Designing a nanobody against a HicB family antitoxin

A helix-borne phenylalanine, set among acidic side chains, marks this site on a Bdellovibrionota HicB family antitoxin from a type II toxin-antitoxin system. The starting nanobody lays CDR2 along that helix, while CDR3 pairs with a neighbouring strand through backbone hydrogen bonds. All structures and outcomes here come from computational prediction, not measurement.

Target: MKYKGFIGKVEYDESGKVFHGEVLGVADTITFQGQSVKELEKAFKDSVDDYLEFCKQEGLEPQKSVSGETRLRMGEERHIKVALISEQEGKSMNEWLIEAIDQKIKQNAG

Starting nanobody: QVQLVESGGGSVQAGGSLRLSCAASGNTFSIKGTGWFRQGPGKEREGVASIFSFTGATYYTDSVKGRFTISQDNAKNTIYLQMNSLKPEDTAMYFCAGLTKFSGGRLEPGEFDYWGRGTQVTVSS

Numbering is sequential along each chain, with no antibody scheme. Each candidate is made from the current lead, initially the starting nanobody, and compared with it. Mutations are kept only where stated.

F102L changes the binder's Phe102, which lies against target Asp28, Ile30, Asp50, Tyr51 and Phe54 and pairs its backbone with Thr29 and Thr31. The modelled interface deteriorates sharply. No reliable binding pose emerges, suggesting that leucine cannot replace the broad ring between strand and helix.

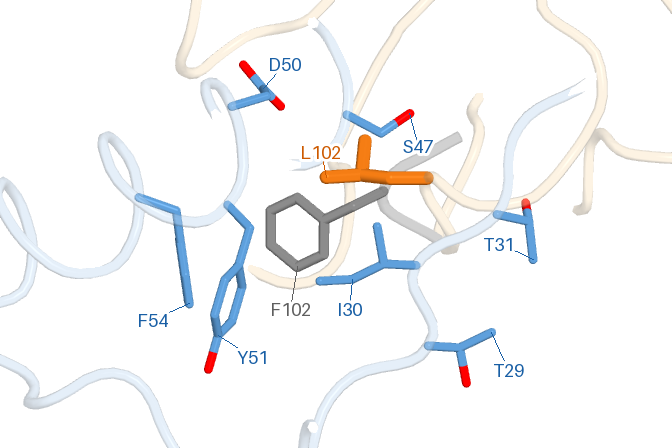
F102L is overlaid on the earlier pose, with the old side chain gray, the new one orange and target residues, including Ile30, Tyr51 and Phe54, blue. Only one of the repeated predictions is pictured each time, with dashes for its possible hydrogen bonds; a bond that most other predictions lack is treated as absent in the text.

F54I replaces the binder's own Phe54, which rests on target Asp50, Glu53 and Phe54 and hydrogen-bonds to Asp50 through its backbone. This candidate scores far below the current lead. Its placement is uncertain, perhaps because branched isoleucine covers the helix less well than a flat ring.

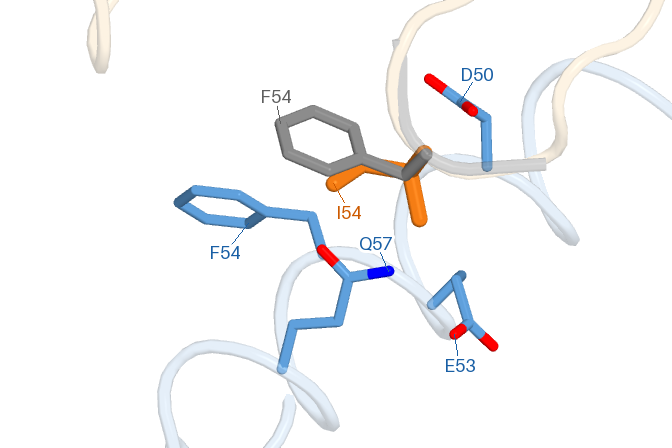
F54I is overlaid on the earlier pose beside target Asp50, Glu53 and Phe54.

F102H puts a smaller, polar ring where binder Phe102 meets target Ile30 and Tyr51. It is predicted to bind worse and has no dependable pose. The loss is milder than with leucine, so ring shape may matter alongside size and hydrophobicity.

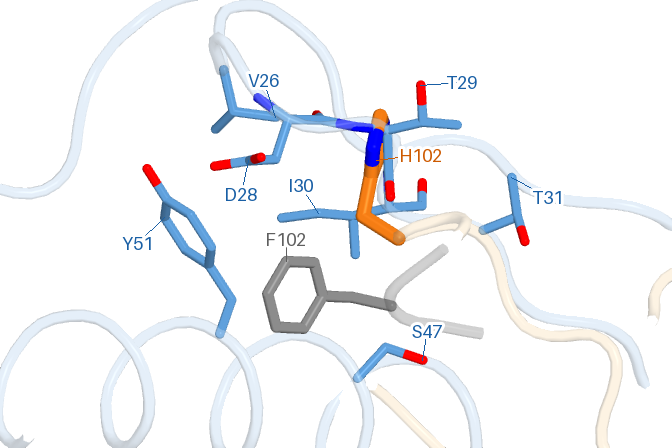
F102H is overlaid on the earlier pose near target Asp28, Ile30 and Tyr51.

K32R alters the CDR1 lysine that leans on target Phe54. The modelled interface improves, and this candidate becomes the current lead. Arginine touches the same ring, and its flat guanidinium group may suit an aromatic partner better.

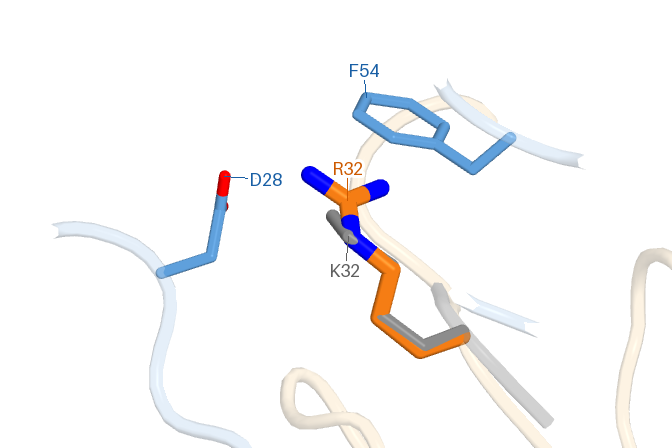
K32R is shown with target Asp28 and Phe54.

S53T adds a methyl group to binder Ser53, which only grazes target Asp50. The prediction is essentially unchanged, so serine stays. Threonine makes the same marginal contact and apparently adds nothing.

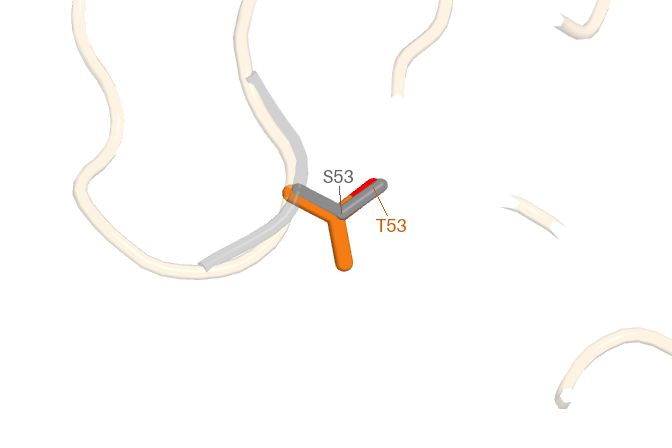
S53T is shown with no target residue close enough to draw.

R32L+T55L+E108S changes binder Arg32, on target Phe54; binder Thr55, which touches target Asp49 and hydrogen-bonds to Asp50; and binder Glu108, which brushes target Gln33. The combination is expected to hurt badly, and its pose is unresolved. Losing the threonine hydroxyl beside a carboxylate is a plausible cause, though no mutation is isolated.

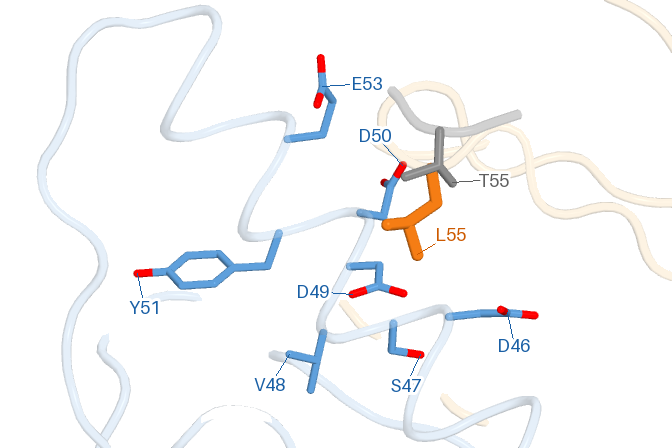
T55L is overlaid on the earlier pose near target Asp49 and Asp50.

S53R+F102L+S103T alters binder Ser53 near target Asp50, the CDR3 ring on target Ile30 and Tyr51, and binder Ser103, which hydrogen-bonds to target Thr31. It scores far below the current lead and cannot be placed reliably. F102L was damaging alone and could be sufficient explanation.

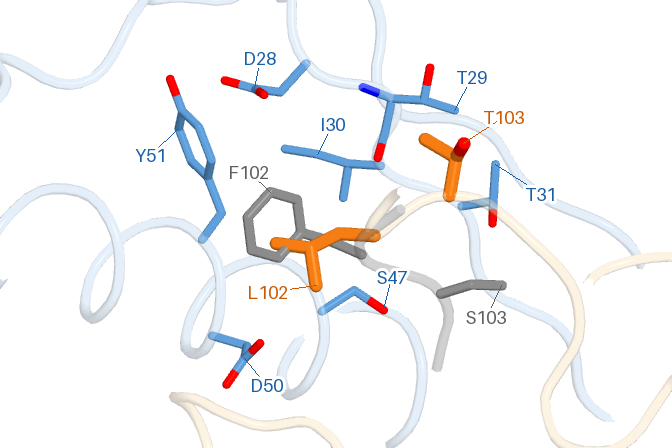
F102L and S103T are overlaid on the earlier pose near target Ile30, Thr31 and Tyr51.

S53P+F54M+K101Y replaces the CDR2 serine near target Asp50, the adjacent ring on the target helix, and binder Lys101, which touches target Thr29. Predicted binding is much worse. The new residues keep the old partners, and binder Phe29 even reaches target Glu58, so the contacts do not explain the loss.

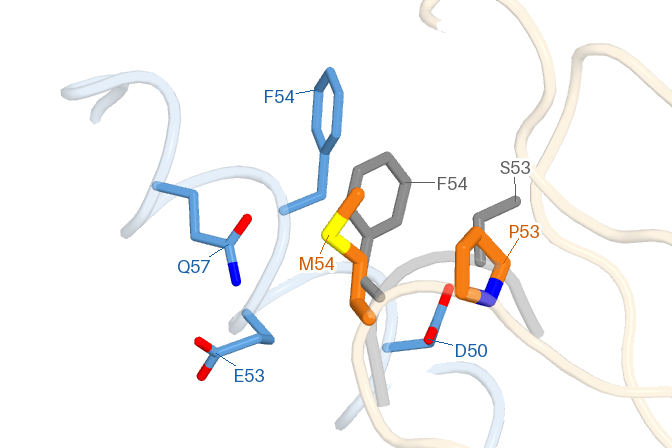
F54M and S53P are shown with target Asp50, Glu53 and Phe54.

S103A+L107I+E108T falls within CDR3, where Ser103 hydrogen-bonds to target Thr31, Leu107 has no lasting contact and Glu108 skims target Gln33. The candidate scores above the current lead and replaces it. Binder Thr108 touches target Val18 and hydrogen-bonds to Gln33 through side chain and backbone, while binder Ile107 also meets Gln33. Binder Lys101 reaches target Thr31, as Ala103 gives up the hydrogen bond there and binder Phe52 eases off the helix. A closer fit to the strands may explain the joint gain.

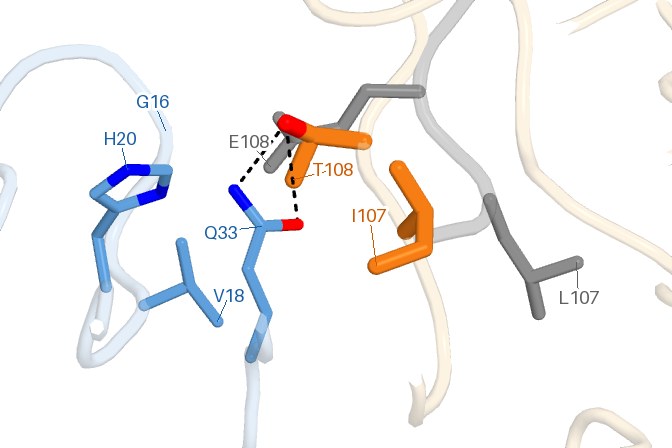
E108T and L107I are shown with target Val18, His20 and Gln33.

F54N+G104M+G105H removes the CDR2 ring from target Glu53 and Phe54 and enlarges two binder glycines: Gly104, backbone-paired with target Thr31 and Gln33, and Gly105, just reaching target Gln33 and Ala43. The modelled interface deteriorates severely, leaving no trustworthy pose. Lost aromatic packing and crowding at the strand could both contribute.

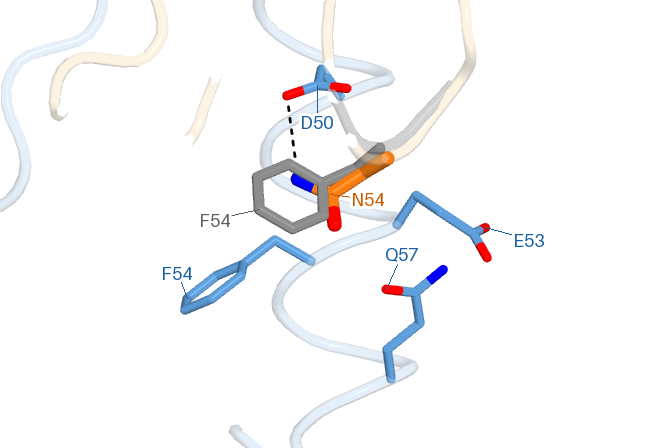
F54N is shown with target Asp50, Glu53 and Phe54.

G56R gives a long, charged side chain to binder Gly56, at the fringe of target Asp50. It is predicted to bind much worse. Arginine finds no stable partner despite the nearby acids, and binder Tyr59 loses its hydrogen bond to target Asp46. The loop may need glycine's backbone freedom.

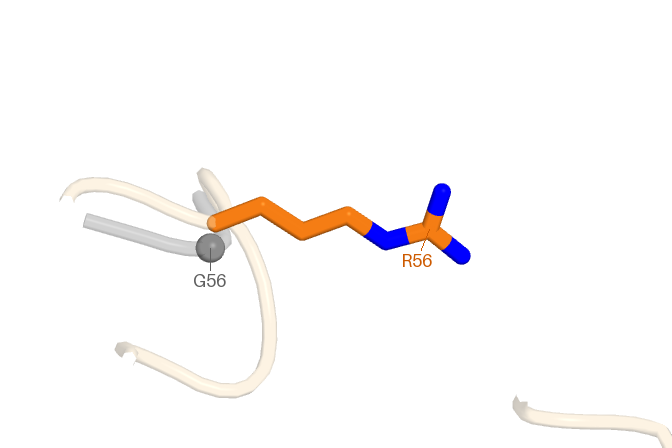
G56R is shown with no target residue within drawing range.

G105I enlarges binder Gly105, which lightly contacts target Gln33 and Ala43. The result falls far below the current lead. Isoleucine settles against Ala43, but target Gln33 loses its contact with binder Ile107 and its bond to the Thr108 backbone. The bulk probably displaces CDR3.

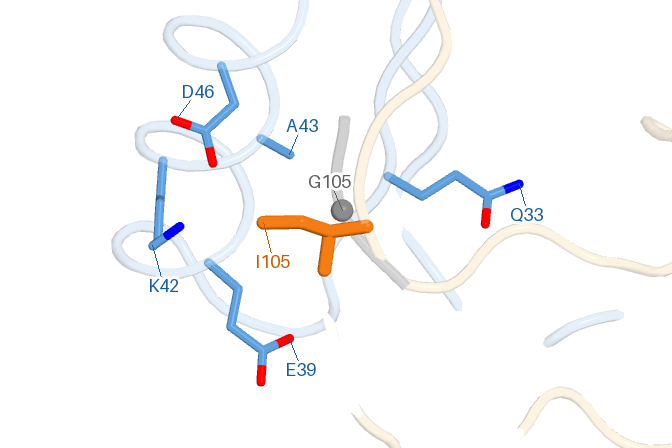
G105I is shown with target Gln33, Lys42 and Ala43.

F102L returns on the current lead, where the ring contacts target Asp28, Ile30, Tyr51 and Phe54. It is expected to hurt greatly. Leucine touches target Ile30, Asp50 and Tyr51 but misses Asp28 and Phe54, and backbone pairing with Thr29 disappears. It seems too small to span this pocket.

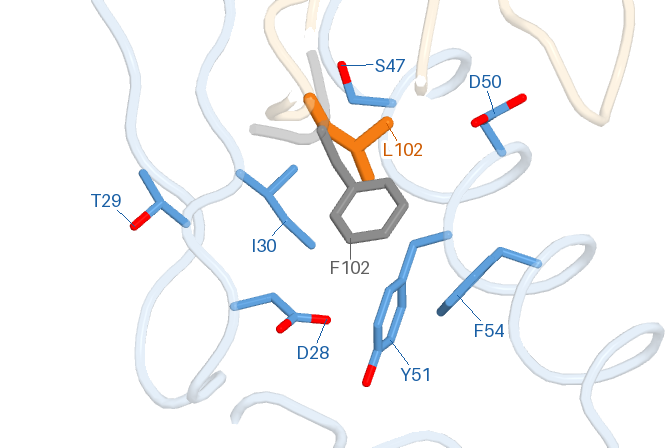
F102L is shown with target Asp28, Ile30, Tyr51 and Phe54.

S53L puts a hydrophobic side chain at binder Ser53, in glancing contact with target Asp50. The modelled interface deteriorates markedly. Leucine gains no packing, and CDR3 loses contacts with target Thr31 and Gln33. Since threonine is tolerated, this position may need a small, polar residue.

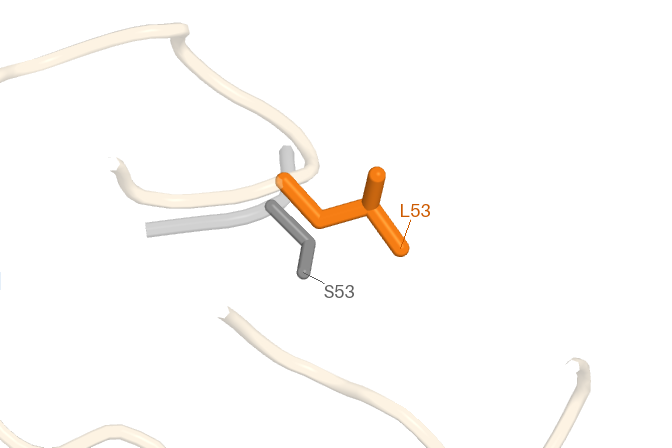
S53L is shown with no target residue near enough to include.

F54I is also tried on the current lead, whose CDR2 ring covers target Asp50, Glu53 and Phe54. Predicted binding is far worse. Isoleucine keeps those partners and the backbone hydrogen bond, so the contacts alone give no explanation. An aromatic face may simply fit more closely.

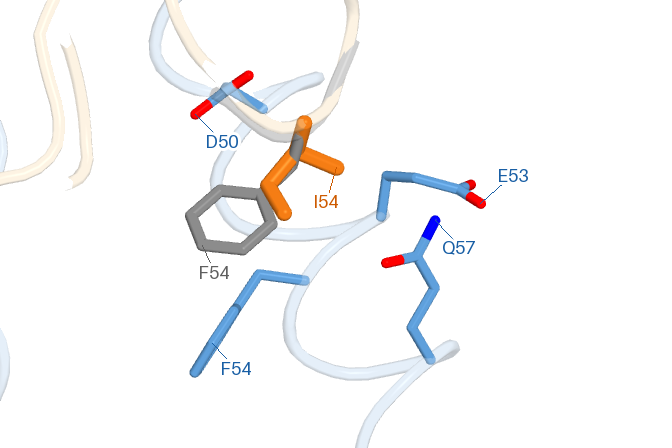
F54I is shown with target Asp50, Glu53 and Phe54.

R106L removes the salt bridge between binder Arg106 and target Glu39. The mutation is expected to help and joins the current lead. Leucine hardly reaches target Gln33, but binder Ile107 gains contact with target Phe32, and binder Tyr59 with target Asp46. The benefit may be indirect, through better seating of these other residues.

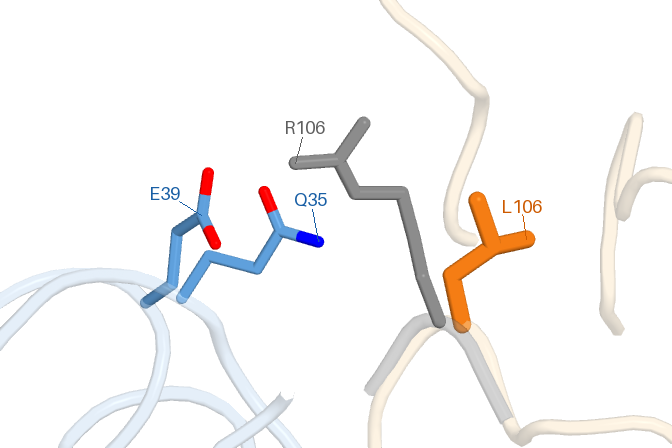
R106L is shown with target Gln35 and Glu39.

Y59W replaces binder Tyr59, which lies on target Lys42, Ala43 and Asp46 and hydrogen-bonds to Asp46 and the Lys42 backbone. This candidate scores far below the current lead. Tryptophan holds no consistent contact, and CDR3 packing on target Phe32 and Gln33 is lost. The larger ring, lacking a hydroxyl, probably cannot take tyrosine's place.

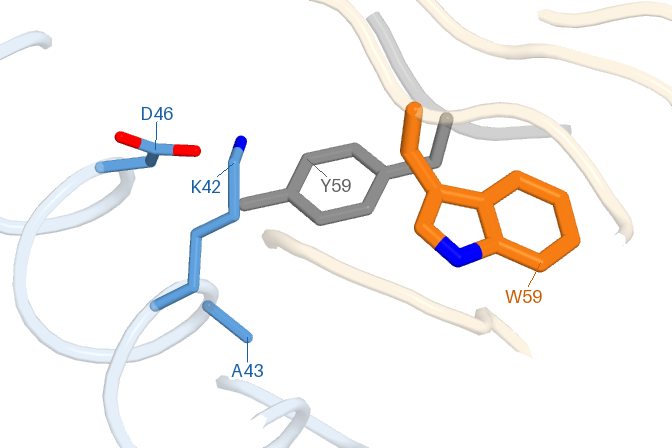
Y59W is shown with target Lys42, Ala43 and Asp46.

A103S restores serine at binder Ala103, which grazes target Thr31 and Ser47. The modelled interface deteriorates steeply. The hydrogen bond to Thr31 returns, but binder Tyr59, Lys101 and Ile107 lose packing on target Lys42, Thr31 and Phe32, respectively. This reversal isolates alanine's value and suggests that the hydroxyl favors a poorer overall fit.

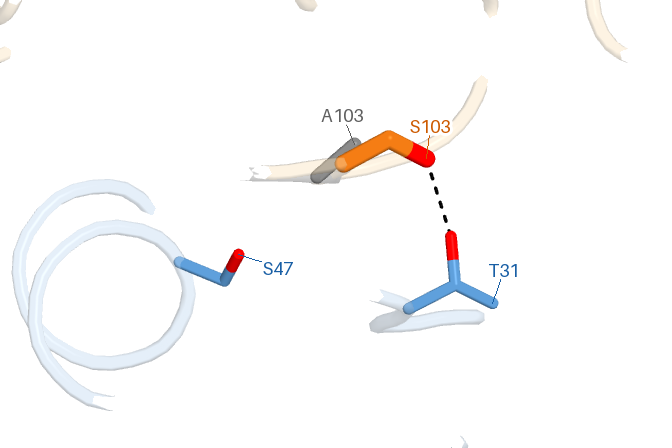
A103S is shown with target Thr31 and Ser47.

F52A trims binder Phe52, now only brushing target Asp50. It is predicted to bind worse. Alanine sits against Asp50 and binder Thr55 reaches target Glu53, but binder Tyr59 loses packing on target Lys42. The ring may support the surrounding loops despite its slight direct contact.

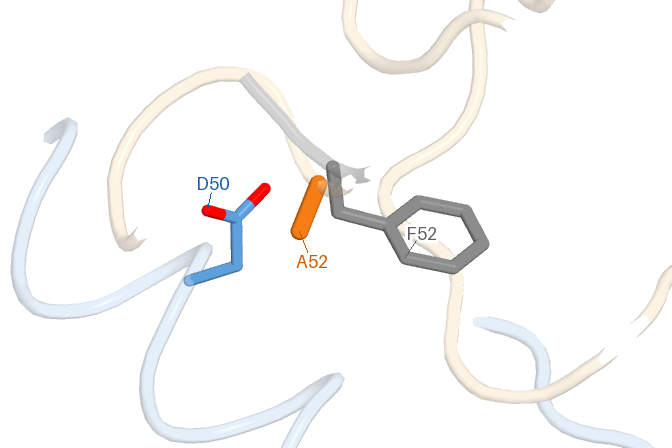
F52A is shown with target Asp50.

The best design overall is K32R+S103A+R106L+L107I+E108T, which scores far above the start and has a confidently predicted interface.

Final nanobody: QVQLVESGGGSVQAGGSLRLSCAASGNTFSIRGTGWFRQGPGKEREGVASIFSFTGATYYTDSVKGRFTISQDNAKNTIYLQMNSLKPEDTAMYFCAGLTKFAGGLITPGEFDYWGRGTQVTVSS

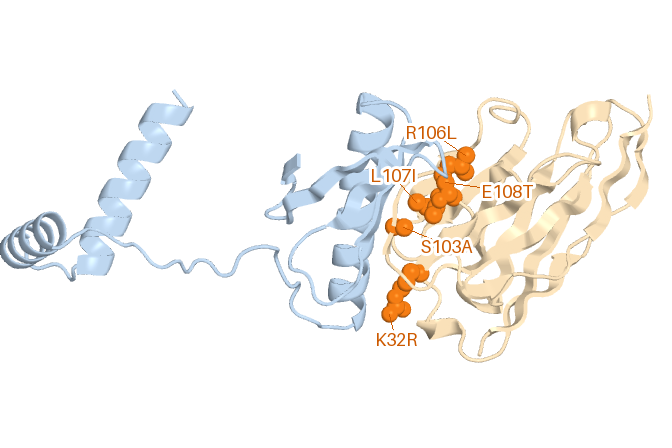
The final complex shows the target in pale blue and the binder in pale orange, with mutated side chains as orange spheres.

The predictions favor a binder that holds helix and strand together. On the helix, they favor phenylalanine at binder position 54, Arg32 against the target's Phe54, and the hydroxyls of binder Thr55 and Tyr59 facing target Asp50 and Asp46. Binder Phe102 bridges helix and strand, and its backbone and that of Gly104 pair with the strand. Alanine suits binder position 103, and leucine is preferred to arginine at 106. Binder Ile107 and Thr108, never introduced separately, supply packing and hydrogen bonds around target Gln33.

The predictions disfavor replacing the binder's rings at 52, 54, 59 and 102, or placing bulky residues at 53, 56 and 105. They also caution against keeping a hydrogen bond or salt bridge for its own sake, since the modelled interface is better without those made by binder Ser103 and Arg106.